The target was a helix-turn-helix domain-containing protein from Lacticaseibacillus.

Target sequence: MAKTIANRDMVIALRRKRGEENTSMNELAKQTGVSVWTLRAILQSTGEKPTRPSTIAKLNKWLYQRV

Starting nanobody, numbered sequentially rather than by an antibody scheme: QVQLVESGGGLVQAGGSLRLSCAVSGRSISRLNVGWFRQAPGKEREFVAGIYGRDGSTYVADSAKGRFTISRDNAKNSVYLQMDSLKPEDTALYYCAALLYLSSFRDAVAEMFTYWGQGTQVTVSS

The predicted pose of the binder on its target:
Amino acid sequence: MAKTIANRDMVIALRRKRGEENTSMNELAKQTGVSVWTLRAILQSTGEKPTRPSTIAKLNKWLYQRV
Amino acid sequence: QVQLVESGGGLVQAGGSLRLSCAVSGRSISRLNVGWFRQAPGKEREFVAGIYGRDGSTYVADSAKGRFTISRDNAKNSVYLQMDSLKPEDTALYYCAALLYLSSFRDAVAEMFTYWGQGTQVTVSS
Repeated sequence: MAKTIANRDMVIALRRKRGEENTSMNELAKQTGVSVWTLRAILQSTGEKPTRPSTIAKLNKWLYQRV
Repeated sequence: QVQLVESGGGLVQAGGSLRLSCAVSGRSISRLNVGWFRQAPGKEREFVAGIYGRDGSTYVADSAKGRFTISRDNAKNSVYLQMDSLKPEDTALYYCAALLYLSSFRDAVAEMFTYWGQGTQVTVSS
């Protein structure tokens, strides 16, 4: 199973935009299509979290509309 | 919306050259990571080369090193793939793809890319 990294810039951007929009973890999961479990792990990481490529794509799509 | 449009494909003899173009709209290429993938019949899409938006640095897959060069023109908001010393095994549908946040092109697989062009066919005859 191929993995890549949710890097620090992505994690910081996710935290910032979630905070600015006051988005709950459940709502973020709905908006991104990524499980709450996976989102919690990524958001608590220091930007070296092994992450599926499809999750990277979903998070990039969510961020594109916001950054 | 980010949109990507490839052009420049065609038929060329082995040893020849082609230059592919990827015109990007919807966001400056200085704020995107843009890569080229290719797909030969019956095979999965494979990474060829990428250019980072932030600093314009590049990464070229081993199969294309020394033969292909990726570049960009910020004024035209376009990315280019110069393909030299073409071989029949380079025959494929070539795609331009992009994403906002990328750890490294070294790990690039098609599944992680959000935005895709339609593809341009490159055929290298022996």

All structures and outcomes were computed predictions, and none was measured experimentally.

The first design carried L99H and F113L in the binder's CDR3 loop, where L99 lay against target N60 and F113 grazed target A57. It ranked far worse than the starting nanobody, which remained the parent sequence, the best so far. No reliable binding pose emerged, leaving the cause unresolved.

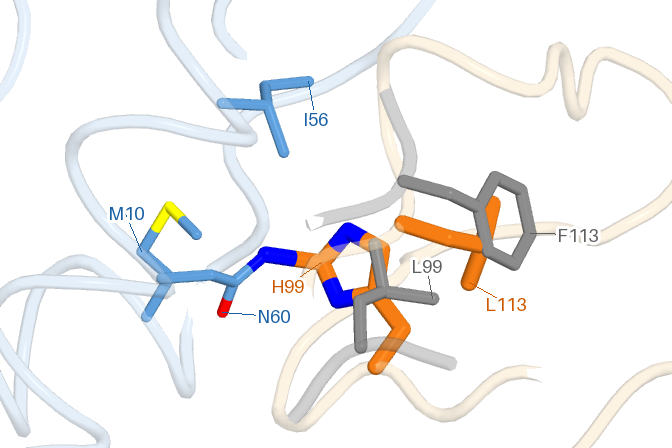
L99H and F113L are shown near target M10, I56 and N60, with old side chains gray, new ones orange and target residues blue. Only one of the repeated predictions is pictured each time, with dashes for its possible hydrogen bonds; the text follows the consensus of the predictions, so the two can differ.

Y101V, F113W and Y115G came next. Binder Y101 nestled among target D9, M10, A13, N60 and L63, with its backbone hydrogen-bonded to N60, while Y115 rested on target Y64. Predicted binding was much weaker, and the complex could not be placed with confidence. Removing the rings at 101 and 115 probably sacrificed packing.

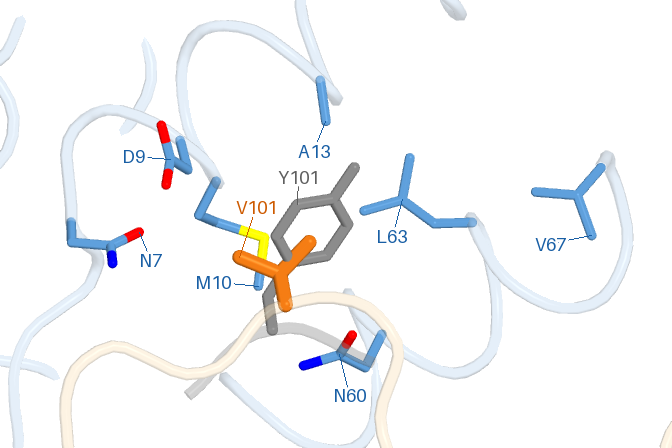
Y101V is shown with target D9, M10, A13, N60 and L63.

Another design combined N33A in CDR1 with S103D and T114G in CDR3. N33 had no stable contact, S103 touched target I5, and T114 met target K61 and hydrogen-bonded to the backbone of target A57. The design underperformed in silico. D103 reached target I5 and N7, but G114 made no lasting contact, and binder G26 lost its backbone hydrogen bond to target Y64. These losses may have outweighed the gain.

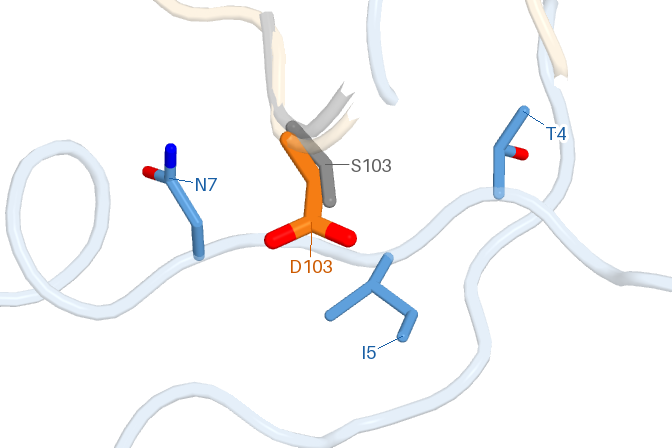
S103D is shown beside target T4, I5 and N7.

Y101Q, L102Q and S103T altered a continuous stretch: the Y101 ring near target M10, L102 with its backbone hydrogen bond to target N7, and S103 beside target I5. The set was predicted to be very harmful. No dependable pose was found, possibly because polar, flexible glutamine substituted poorly for a ring on a largely nonpolar patch.

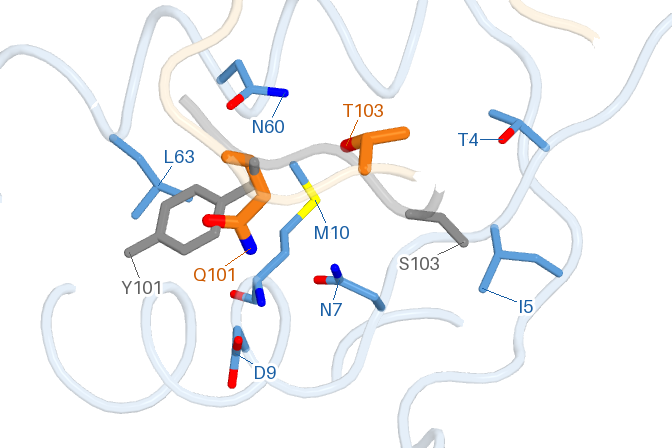
Y101Q and S103T are overlaid on the parent pose near target I5, N7, M10 and N60.

R27Y and D107H changed CDR1 and CDR3. R27 lay on target Y64 and hydrogen-bonded to the target backbone at Y64 and V67, whereas D107 only brushed target T4. This pair ranked worse than the parent sequence. Y27 kept the packing without the hydrogen bonds, H107 skimmed target K3 and T4, and binder T114 lost its bond to target A57. The missing polar contacts offered a plausible explanation.

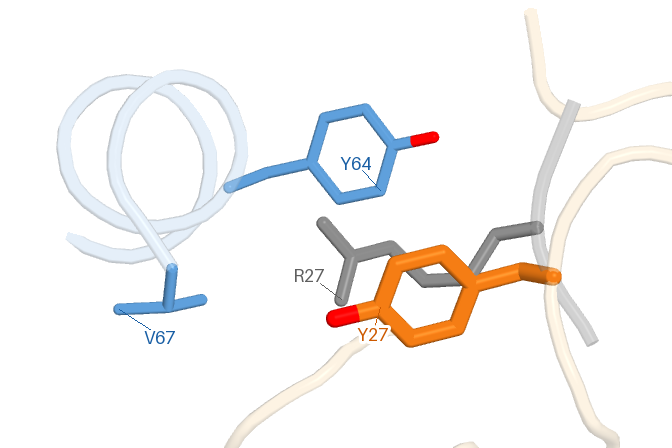
R27Y is shown with target Y64 and V67.

L99M was paired with M112R, replacing the leucine on target N60 and a CDR3 methionine that covered target T4, P53 and I56. The result was far inferior by the score and had no trustworthy pose. A charged arginine may have been ill suited to the nonpolar surface of target P53 and I56.

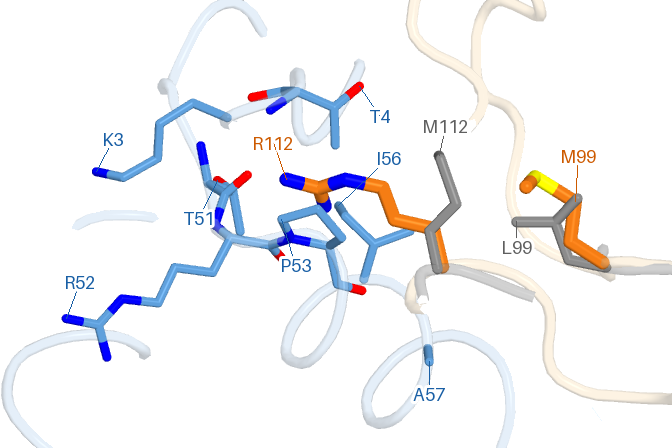
M112R and L99M are overlaid on the parent pose near target T4, R52, P53 and I56.

L99T, Y101R and Y115L replaced side chains facing target N60, the patch around target M10, and target Y64, respectively. Predicted binding was far weaker, with no well-defined complex. Placing a charge at 101 was a possible cause, despite the acidic target D9 nearby, but its effect was not isolated.

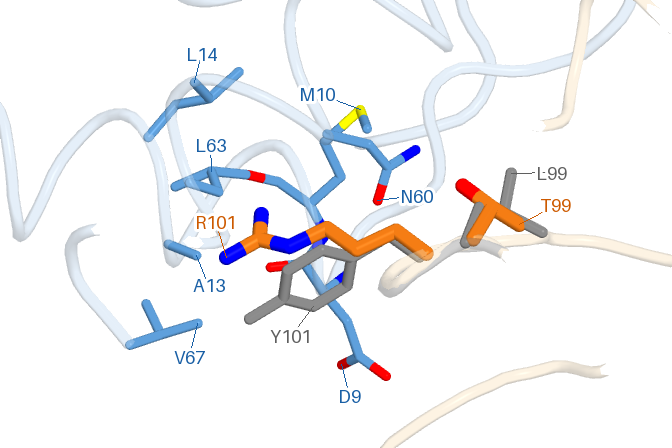
Y101R and L99T are overlaid on the parent pose near target D9, M10, A13, N60 and L63.

R31Y, L99V and S103H involved a CDR1 arginine with no steady contact, the leucine on target N60 and the serine on target I5. This design outperformed the starting nanobody in silico and became the parent sequence. V99 and H103 kept the same partners, and Y31 remained without a stable one. Elsewhere, binder R54 formed a salt bridge with target D9, and binder D107 packed against and hydrogen-bonded to target T4. These gains may have offset the loss of R27 packing on target Y64 and of backbone hydrogen bonds from binder G26 and L100 to target Y64 and N60. No single mutation could be credited.

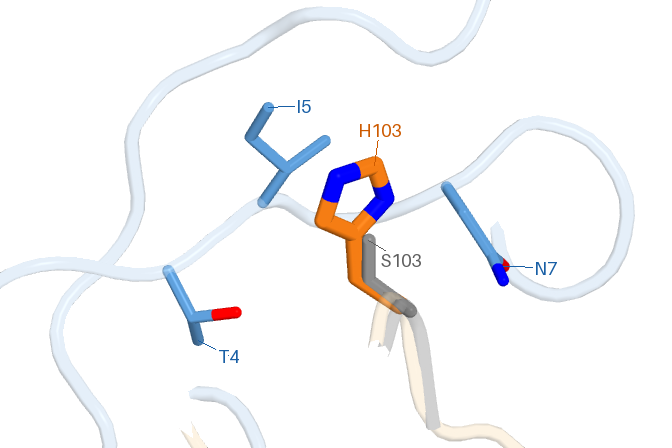
S103H is shown beside target T4, I5 and N7.

Y101G, M112Y and T114K followed. In the new parent, Y101 occupied the patch around target M10, M112 touched target T4 and P53, and T114 lay on target Y64. The design ranked far worse. It adopted a different pose, with a backbone hydrogen bond between G101 and target G19, Y112 on target I12 and R15, and K114 on target E20. The shift suggested that the original site had lost its anchors.

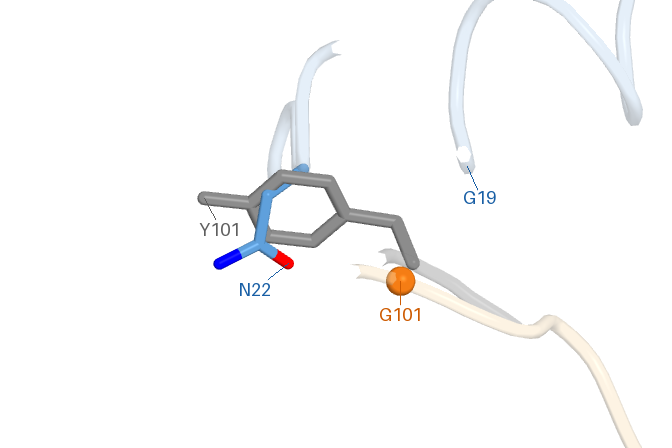
Y101G is shown near target G19 and N22, with the old binder overlaid on the new pose.

R27Y and R54S replaced the CDR1 arginine that hydrogen-bonded to the backbone of target V67 and the CDR2 arginine paired with target D9. Together they were predicted to be strongly harmful. Y27 lay against target Y64 and V67 without a hydrogen bond, and S54 had no stable partner. Binder G26 and L100 regained their backbone bonds, which apparently did not compensate for the missing arginines.

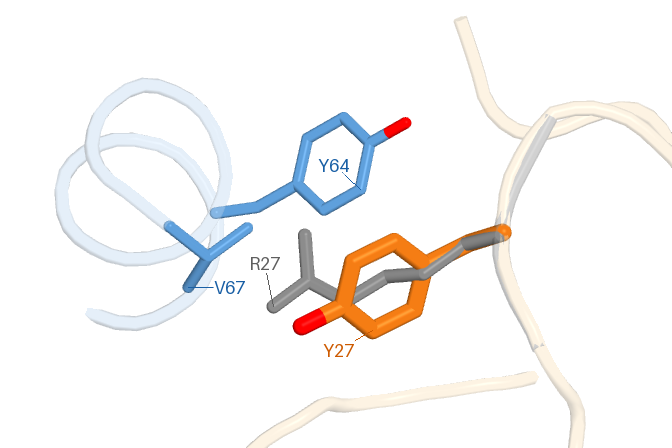
R27Y is shown with target Y64 and V67, with the old binder overlaid on the new pose.

The next design contained R27F, L100Y and Y101D. R27 contacted target V67, L100 spanned target L63, Y64 and V67, and Y101 sat beside target D9 and M10. It underperformed by a wide margin in silico and yielded no reliable pose. Aspartate at 101 would have removed ring packing and brought a negative charge close to target D9, both likely costs.

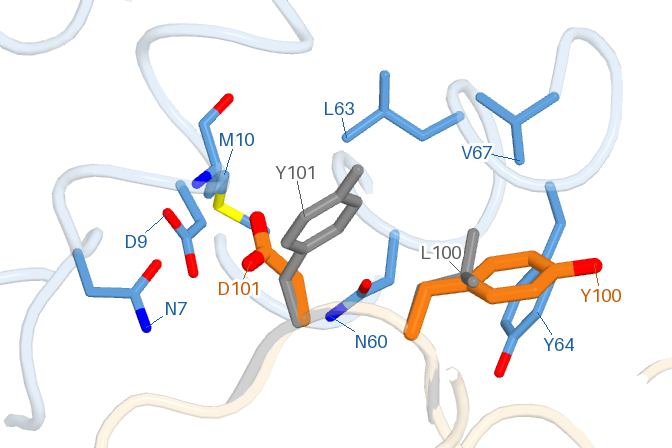
Y101D and L100Y are overlaid on the parent pose near target D9, M10, L63, Y64 and V67.

L100I, Y101F and H103D changed the leucine on target L63, Y64 and V67, the tyrosine by target M10 and the histidine on target I5. Predicted binding was much weaker. F101 retained the tyrosine's contacts and D103 still touched target I5, but I100 no longer reached target L63, and its backbone bond to target Y64 gave way to one with N60. Binder L102 and D107 lost their hydrogen bonds to target N7 and T4. This pattern implicated position 100 or 103 more than 101.

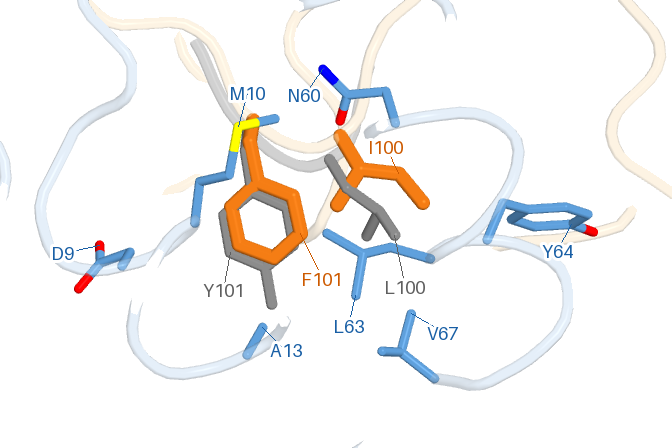
Y101F and L100I are shown with target M10, A13, N60, L63 and Y64.

Y101Q was then combined with E111H, replacing the ring near target M10 and a CDR3 glutamate resting on target P53 and S54. By the score, the design was greatly inferior. Its pose was uncertain, as with the earlier glutamine at 101, again suggesting a need for a large hydrophobic side chain there.

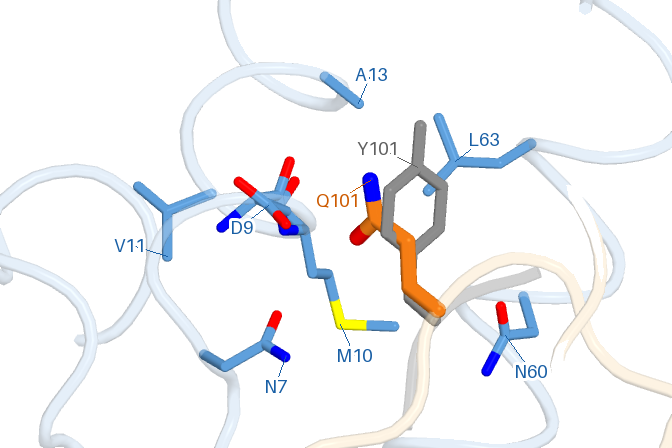
Y101Q is overlaid on the parent pose near target D9, M10, A13, N60 and L63.

R54K, Y101H and M112F altered the salt bridge to target D9, the ring beside target M10 and the methionine on target T4 and P53. The combination ranked far worse. No credible complex was obtained, so contacts could not explain the result, although histidine may have been too small and polar for position 101.

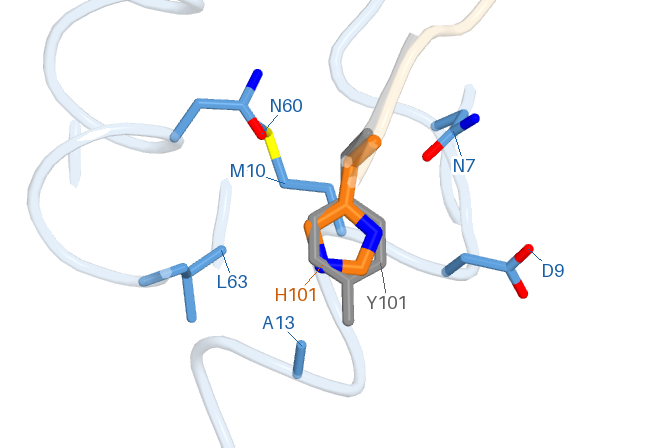
Y101H is overlaid on the parent pose near target D9, M10, A13, N60 and L63.

V99W and Y115M changed the side chains lying on target N60 and Y64, respectively. They were predicted to be highly harmful. Both new residues kept those partners, and binder framework residue Q1 gained packing and a hydrogen bond with target Y64. The contacts did not account for the decline, though the bulk of tryptophan may have strained the loop.

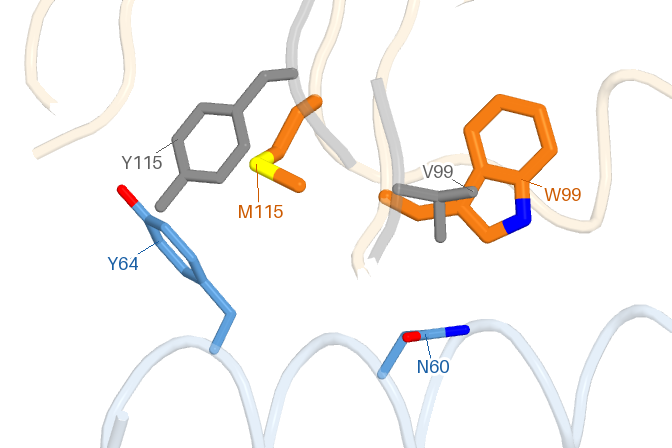
V99W and Y115M are shown with target N60 and Y64.

V99L and Y115N changed the same contacts with target N60 and Y64, restoring the original leucine at 99. Predicted binding was stronger, and this design became the parent sequence. L99 stayed on target N60, while N115 scarcely reached target Y64. Binder L100 recovered its backbone bond to target N60 but left L63, and binder T114 settled against target A57 and N60. The R54 salt bridge to target D9 disappeared, so it seemed dispensable in this setting. Better seating of CDR3 along the helix may have explained the gain.

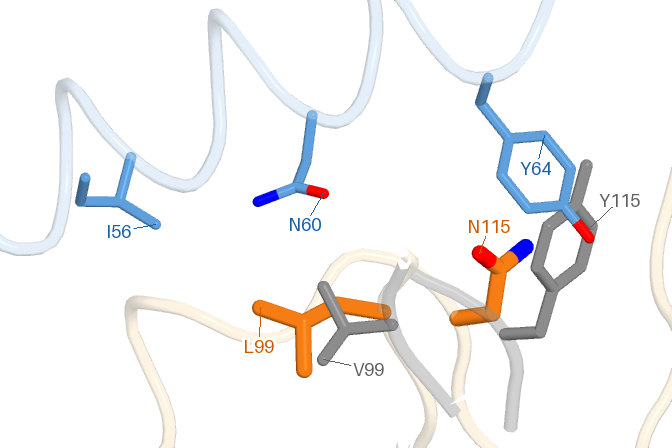
V99L and Y115N are shown with target I56, N60 and Y64.

H103S and M112E replaced the histidine on target I5 and the methionine on target T4 and P53. The design greatly underperformed its parent in silico. The new residues kept those contacts, E112 also reached target I56, and the R54 salt bridge returned, but binder D107 lost its hold on target T4. That loss, or the cost of placing a carboxylate against a nonpolar surface, may have been responsible.

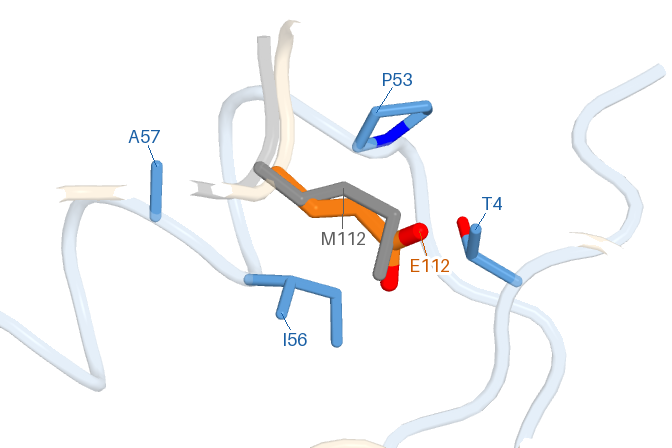
M112E is shown with target T4, P53, I56 and A57.

Y101F and N115L changed the tyrosine on target D9, M10, A13 and L63 and the asparagine at the edge of target Y64. This design was superior by the score and became the parent sequence. F101 preserved the ring contacts and the backbone bond to target N60, and L115 packed against target Y64. Binder M112 extended to target I56, while T114 left target N60. The tyrosine hydroxyl thus appeared unnecessary, and added hydrophobic packing probably helped, although the mutations were not tested separately.

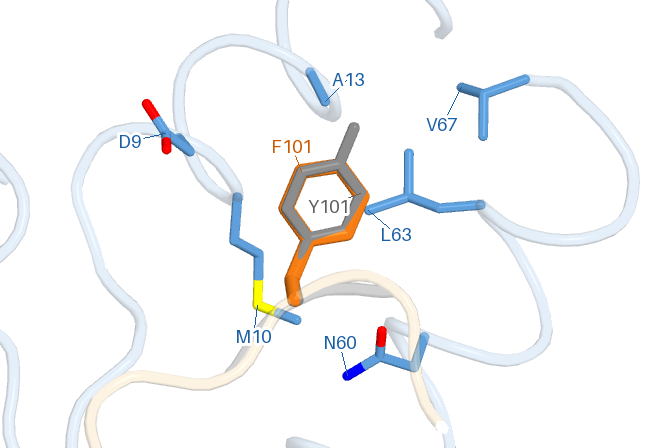
Y101F is shown with target D9, M10, A13, N60 and L63.

H103I and T114Q replaced residues touching target I5 and A57, respectively. The pair ranked far worse than the parent sequence. I103 remained on target I5, and Q114 moved to target N60 and K61. Binder L102 and D107 lost their hydrogen bonds to target N7 and T4, and R27 came away from target Y64. A looser hold on the target's N-terminal loop was a likely contributor.

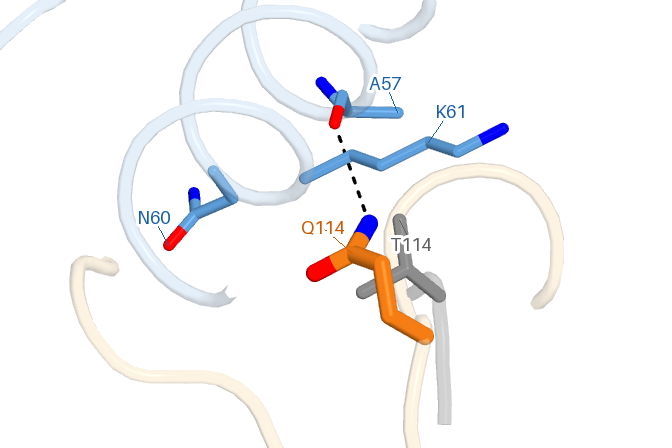
T114Q is shown with target A57, N60 and K61.

The best design overall was the one produced by Y101F and N115L. It differed from the starting nanobody by R31Y, Y101F, S103H and Y115L, ranked far better, and had a confidently predicted interface.

Final sequence: QVQLVESGGGLVQAGGSLRLSCAVSGRSISYLNVGWFRQAPGKEREFVAGIYGRDGSTYVADSAKGRFTISRDNAKNSVYLQMDSLKPEDTALYYCAALLFLHSFRDAVAEMFTLWGQGTQVTVSS

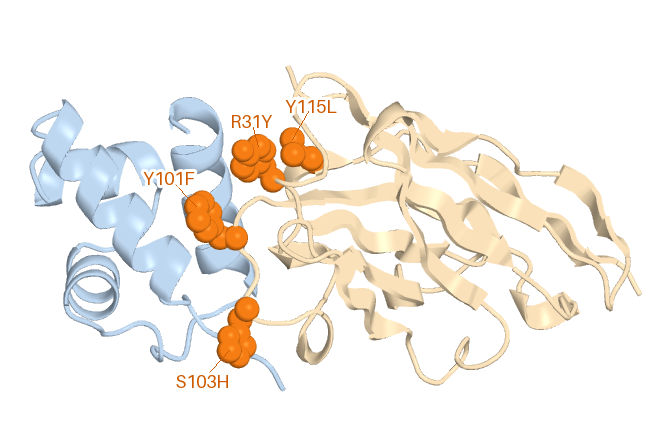
The whole final complex is shown with the target pale blue, the binder pale orange and side chains that differ from the start as orange spheres.

Overall, the predictions favored an interface carried by CDR3, with phenylalanine or tyrosine at binder position 101 against target D9, M10, A13 and L63. Backbone hydrogen bonds tied binder positions 100 and 101 to target N60, and 102 to target N7. Moderately sized hydrophobic side chains supported this core: leucine or valine at 99 on target N60, leucines at 100 and 115 around target Y64, and methionine at 112 on target T4, P53 and I56. Position 115 also tolerated tyrosine and asparagine.

The favored polar residues were arginine at 27, which hydrogen-bonded to the backbone of target V67, threonine at 114 near target A57, and histidine at 103 on target I5. The bond between binder D107 and target T4 appeared in the design that introduced H103 and vanished whenever that histidine was replaced. The predictions argued against small, strongly polar or charged residues at 101, charged or aromatic residues at 112, aromatics at 27, aspartate at 103 and tryptophan at 99. Because every design combined mutations, these preferences for individual positions remained inferences.